# Binding a strand edge on a Marinomonas protein

An exposed strand edge poses a chemical problem: its backbone already hydrogen-bonds to water, so a binder must replace those bonds while fitting the surrounding side chains. Here the edge lies beside a helix in Transport and Golgi organization protein 2 from Marinomonas. All structures and binding effects below are computed, not measured.

Target sequence: MCSVSWCINDHGYQIYFNRDEQKTRPVALPPKRLNFSGINVLMPIDPVGHGSWISTNDAGLSLCLLNNYQGKVPATPLISRGLLLSRLAKYTCLDEVGQALCNNTLSKFAPFILLAFDLSLCEQQESVRAFHWDGEALCINTMTSPVFSSAVALSQVSQYRYAAYQDLVVDETSQAARLAFHCHHHSAQHDKSVCLHREDAQTVSFTQVTVTQTEQHMSYVAGSPCDHLTPSSLANNRLTLSKQTTMSEAS

Starting minibinder: PKIKGDLIFFPFKDKTIVYNRKSGVLYIITKKGDEFIIVSSRKKWTLIGIAMSEEAAYRIIEKHVEEYG

Each mutant is built on the running best and compared with it. Substitutions are always in the binder, and target residues are identified as such.

## The pairing strand and nearby loops

Q: What does I37->V + A51->S + M52->F + I60->V do?

A: In the starting design, I37 rests on target C102, A51 grazes target E136 and A137, loop residue M52 lies against target W133 and E136, and helix residue I60 meets target A137. The mutant greatly underperforms in silico. S51 settles on target A137, F52 on L106 and W133, and V60 on C139. However, V37 loses target C102, and binder L47 and I50 give up part of their hold on the target helix. That loosening may explain the result, though no single substitution can be blamed.

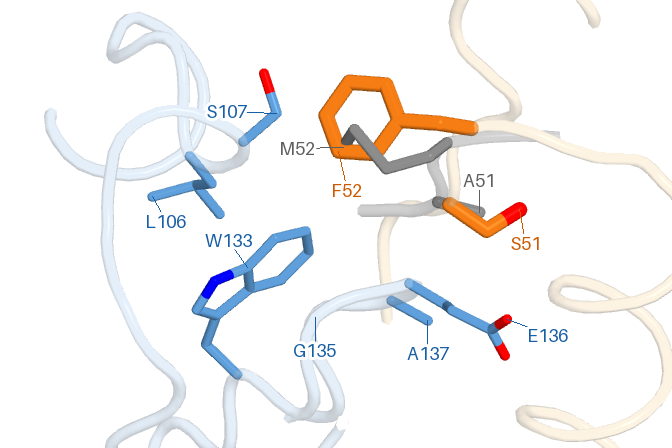
M52->F and A51->S near target L106, W133, E136 and A137, with old side chains gray, new ones orange and target residues blue. In every panel, a dashed line is a polar contact in that particular model; a bond that most other predictions lack is treated as absent in the text.

Q: How does D6->N fare?

A: D6 sits in a loop with no lasting target contact. The substitution is predicted to be neutral and is not kept. N6 also stays clear of the target, so the charge here probably matters little.

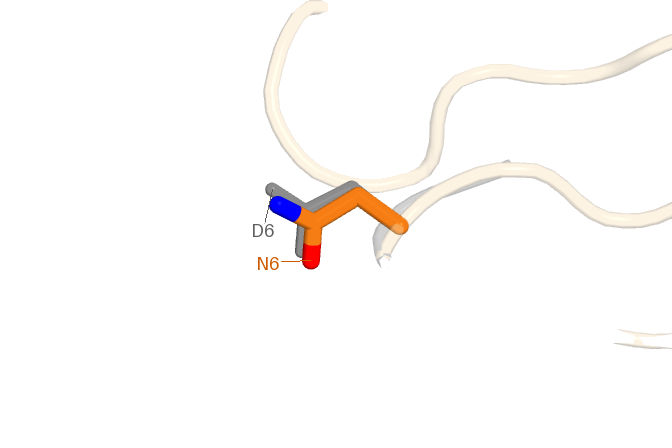
D6->N, with no target residue near enough to draw.

Q: What follows from M52->L?

A: M52 touches target W133 and E136 and forms a backbone hydrogen bond with the latter. Predicted affinity increases, and this mutant becomes the running best. L52 preserves those contacts and adds target S107, while binder R59 gains a salt bridge to target D134. Leucine is branched and less flexible than methionine, which may suit this niche.

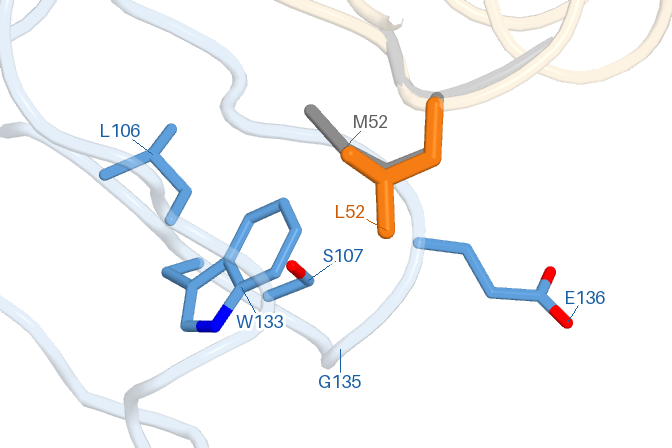
M52->L beside target L106, S107, W133 and E136.

## The hydrophobic patch

Q: What is the effect of K43->R + L47->S + I50->F + I60->V?

A: K43 has no stable contact in the running best. On the pairing strand, L47 covers target G98, C102 and I140, and I50 covers L101, C102, L106 and L138. I60 meets target A137 and C139. The modelled interface deteriorates sharply. R43 and S47 only brush target I140, F50 loses L101, and V60 retains just C139. Small, polar serine probably leaves the patch uncovered, but its share of the loss is not isolated.

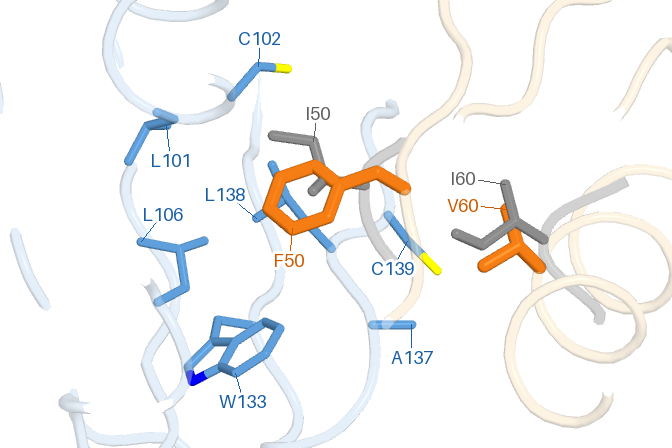
I50->F and I60->V among target L101, C102, L106, A137, L138 and C139.

Q: What happens with L52->F?

A: L52 nestles against target S107, W133 and E136. The mutant is a far poorer predicted binder, and no reliable binding pose emerges. The rigid ring may fit less readily than leucine, although F52 does find a place in the first mutant, itself a poor performer.

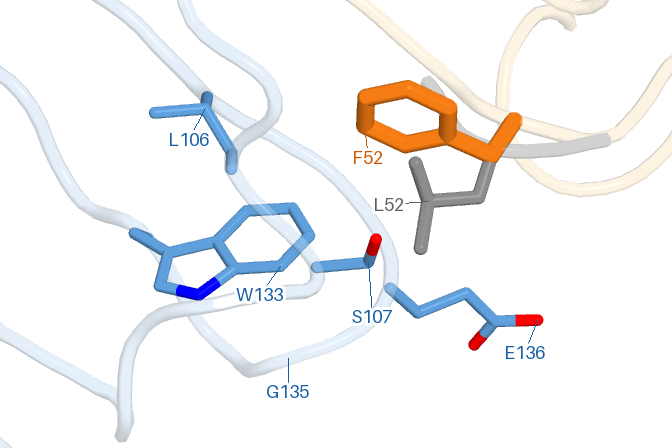
L52->F near target L106, S107, W133 and E136.

Q: How does L47->N + I50->W + L52->N + I60->E compare?

A: L47 and I50 cover the patch around target C102, L52 meets target W133, and I60 lies on target A137 and C139. The combination is predicted to be strongly deleterious, leaving the binder's placement uncertain. Polar groups at nonpolar contacts and a bulky tryptophan are all plausible causes.

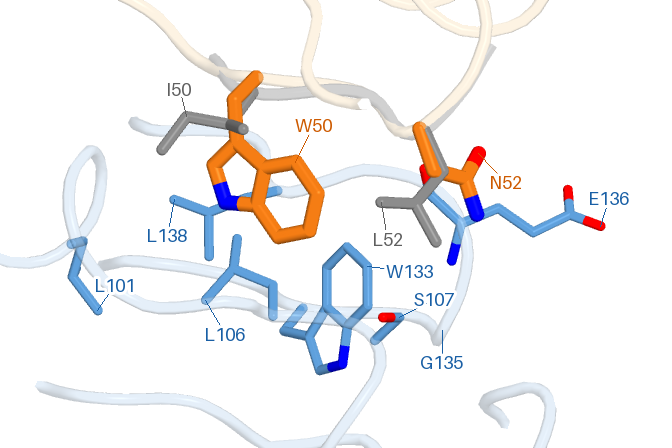
I50->W and L52->N, overlaid on the earlier design's pose, near target L101, L106, W133 and L138.

Q: What does L47->R do alone?

A: L47 spans target G98, C102 and I140. Predicted affinity decreases steeply. R47 still reaches target C102 and I140 but loses G98. Binder I50 also slips off target L101 and L106, and binder K32 loses its hydrogen bond to target N103. A long, charged side chain seems to unsettle the packing well beyond its own position.

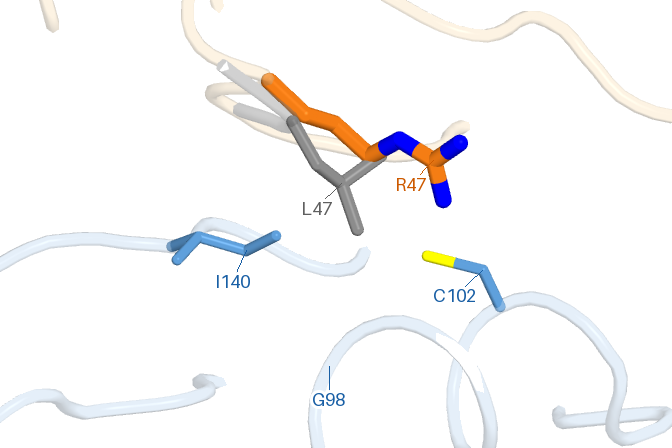
L47->R against target G98, C102 and I140.

## The polar rim and the core within it

Q: What comes of F9->Y + E35->N + E67->R?

A: F9 has no persistent target contact, E35 hydrogen-bonds to the backbone of target L106, and helix residue E67 skims target N141. The mutant outperforms the running best in silico and replaces it. Y9 stays off the target, N35 bonds to the backbone of target C102 and N104, and R67 lies along target N141 and bonds to the backbone of T142. Binder K43 gains a salt bridge to target E126, while binder R59 loses its bridge to target D134. Asparagine and arginine can donate hydrogen bonds to backbone carbonyls, as charged glutamate cannot, which may explain the shared gain.

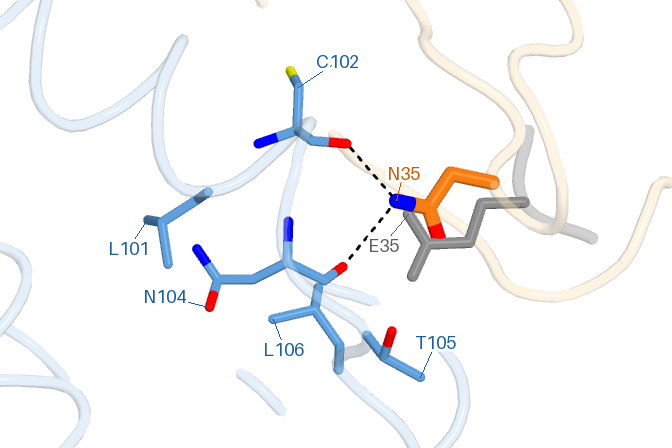
E35->N beside target C102, N104 and L106.

Q: How does I50->Q + L52->E + A56->K + R67->K perform?

A: I50 and L52 lie against target L106 and W133, respectively. A56 grazes target E136 and A137, and R67 engages target N141 and T142. The mutant underperforms badly in silico, with no dependable pose. Burying polar groups at 50 and 52 is probably costly, and binder E52 could also repel target E136.

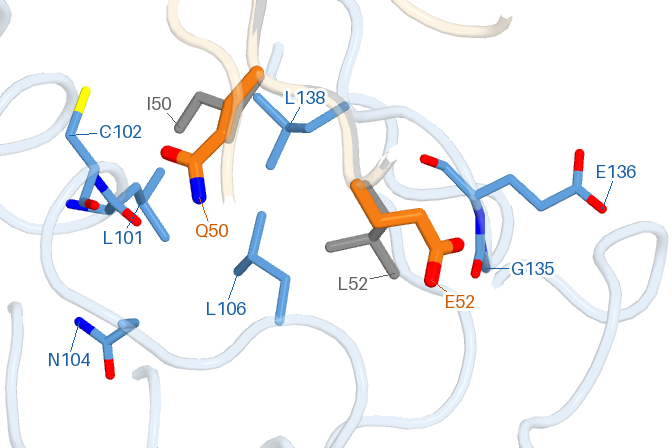
I50->Q and L52->E, overlaid on the earlier design's pose, near target L101, C102, L106, E136 and L138.

Q: What results from R42->D + I50->T + L52->E?

A: Loop residue R42 has no regular target partner, whereas I50 and L52 pack against the target and bond to its backbone at L138 and E136. Predicted affinity decreases greatly, and the binder has no convincing placement. Threonine suits strands but offers less nonpolar surface than isoleucine. It may share responsibility with the new negative charges.

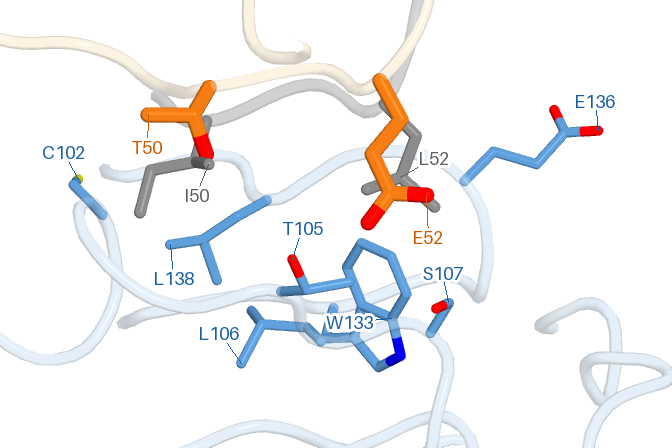
I50->T and L52->E near target C102, L106, W133, E136 and L138.

Q: What does N35->F + R59->H + I60->Y + R67->H do?

A: N35 bonds to target C102 and N104, R59 forms a salt bridge with target E136, I60 touches target A137, and R67 bonds to target T142. This is a much poorer predicted binder, and its pose is unresolved. Phenylalanine cannot replace the asparagine side chain's hydrogen bonds, histidine lacks arginine's reach and dependable charge, and tyrosine adds bulk. Any of these could contribute.

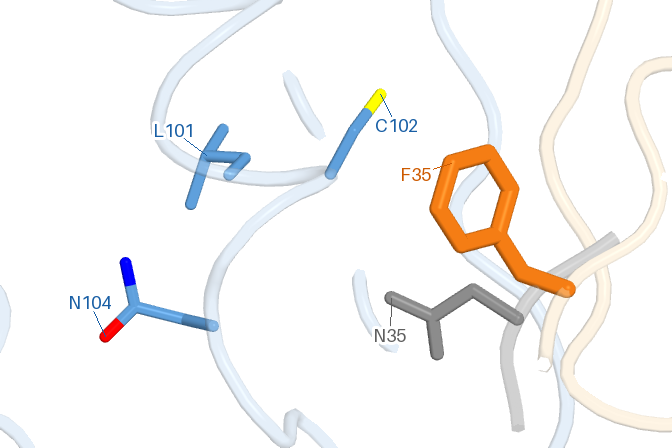
N35->F beside target L101, C102 and N104.

Q: What is the outcome of L47->I + L52->F + R67->M + Y68->F?

A: L47 covers target G98, C102 and I140, L52 adjoins target W133, R67 engages target N141 and T142, and Y68 lightly touches that same pair. The set is predicted to be highly deleterious and yields no trustworthy pose. L52->F does comparable harm alone in an earlier background, so little can be inferred about the other substitutions.

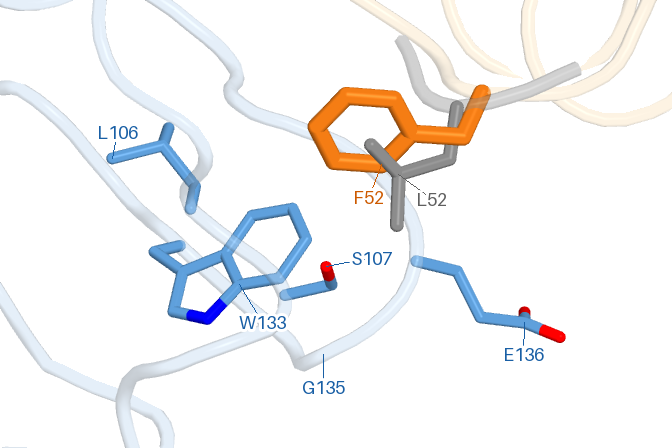
L52->F among target L106, S107, W133 and E136.

## The binder helix and its neighbouring strand

Q: How does A56->H fare?

A: A56, on the binder helix, makes glancing contact with target E136 and A137. The mutant underperforms in silico. H56 presses against target E136, so added contact brings no predicted benefit. The ring may crowd this spot, but the contacts alone do not explain the decline.

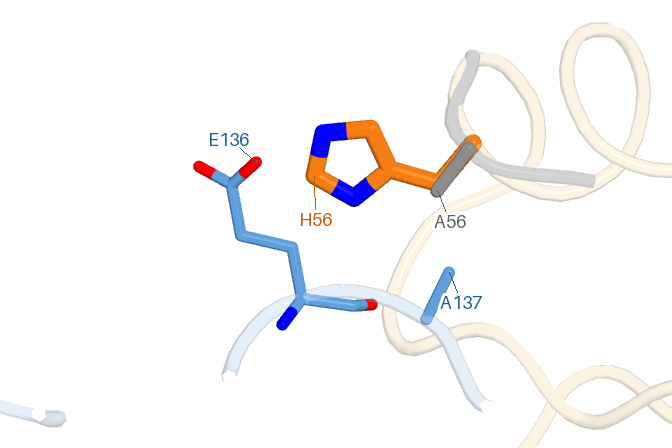
A56->H beside target E136 and A137.

Q: What follows from L47->V?

A: L47 bridges target I140 on the strand and G98 and C102 on the helix. The modelled interface deteriorates. V47 keeps only target I140, suggesting that a nonpolar side chain here also needs enough length to reach the helix.

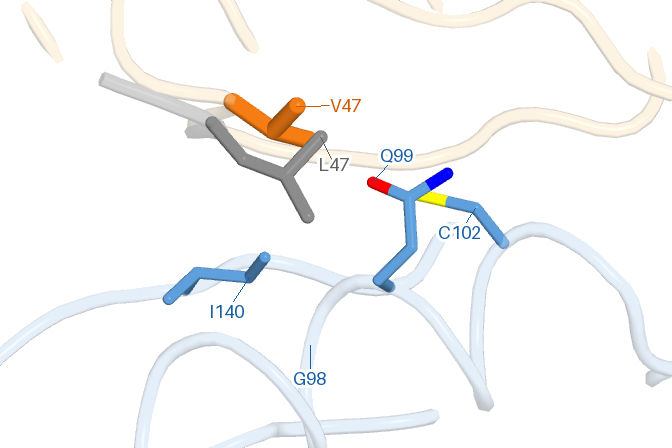
L47->V near target G98, C102 and I140.

Q: What does K15->R + R21->K + I60->V + H64->F do?

A: K15, R21 and H64 have no sustained target contacts, and I60 rests on target A137. The combination is predicted to be beneficial and becomes the running best. R15 and K21 remain off the target, V60 shifts to target C139, and F64 brushes target I140. Binder K63 gains a salt bridge to target D134, and binder Y68 packs against target N141 and bonds to the backbone of T142. The binder helix may be seated better, but I60->V also appears in poorer mutants and cannot take the credit alone.

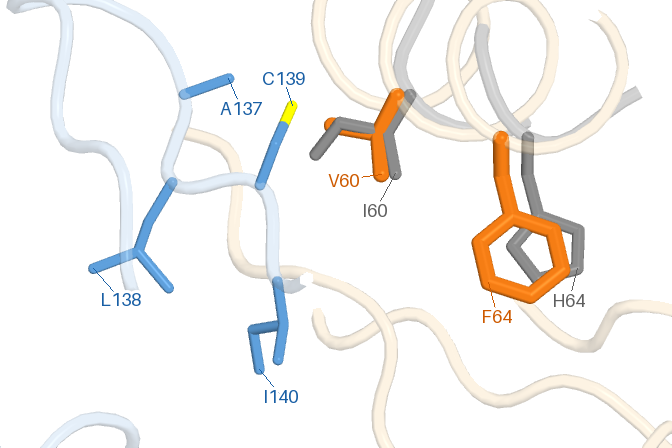
I60->V and H64->F along target A137, L138, C139 and I140.

Q: How does I37->T + I48->Y + I50->L + F64->Y compare?

A: I37 touches target C102, I48 pairs with the backbone of target I140, I50 covers target L101, C102, L106 and L138, and F64 skims target I140. Predicted affinity decreases substantially. Y48 and L50 preserve the backbone pairing, but L50 packs only against target C102, and T37 and Y64 have no lasting contacts. Binder L47 also loses target G98. Strand pairing thus seems insufficient without well-fitted side chains around it.

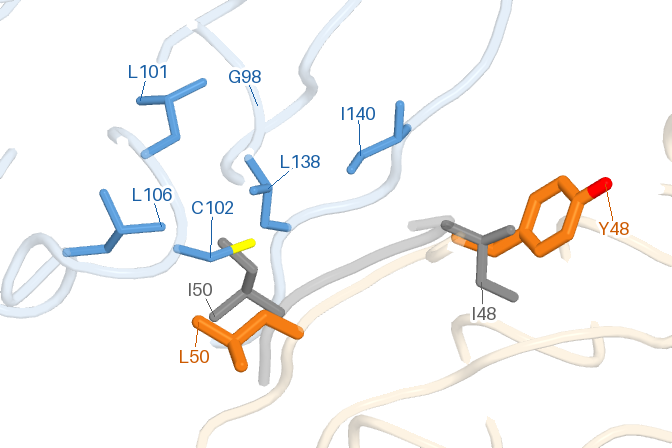
I50->L and I48->Y near target G98, L101, C102, L106, L138 and I140.

## What the target asks of a binder

The overall best design carries F9->Y + K15->R + R21->K + E35->N + M52->L + I60->V + H64->F + E67->R. It far outperforms the starting design in silico, and its interface is modelled with confidence.

Final sequence: PKIKGDLIYFPFKDRTIVYNKKSGVLYIITKKGDNFIIVSSRKKWTLIGIALSEEAAYRVIEKFVERYG

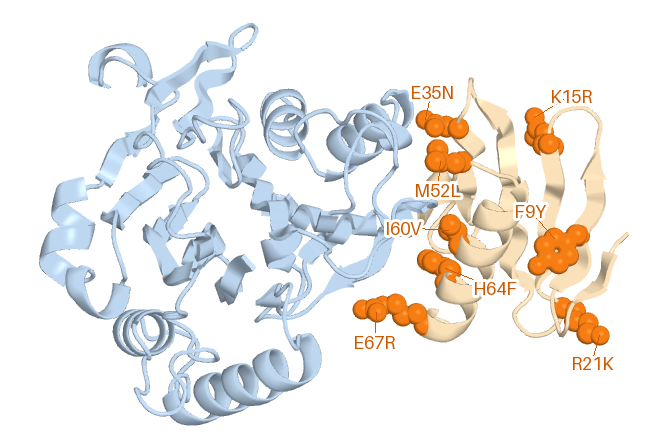
The whole final complex, with the target pale blue, the binder pale orange and side chains that differ from the start as orange spheres.

The predictions favor backbone pairing of binder positions 48, 50 and 52 with target I140, L138 and E136, supported by fitted aliphatic side chains. Single substitutions give the clearest evidence: leucine at 47 to span target G98, C102 and I140, and leucine at 52 beside target W133. Binder I50 and I37 complete the packing against the target helix, though they are varied only in combinations.

Around this core, the favored design uses hydrogen-bonding side chains: K32 for target N103, N35 for the backbone of target C102 and N104, and R67 and Y68 for target T142. Positive R59 and K63 meet target E136 and D134, while compact V60 rests on target C139.

The predictions argue against shortening or charging position 47, placing phenylalanine at 52, and replacing the small alanine at 56 with histidine. More tentatively, they also disfavor polar or aromatic replacements for I50 and polar ones for L52.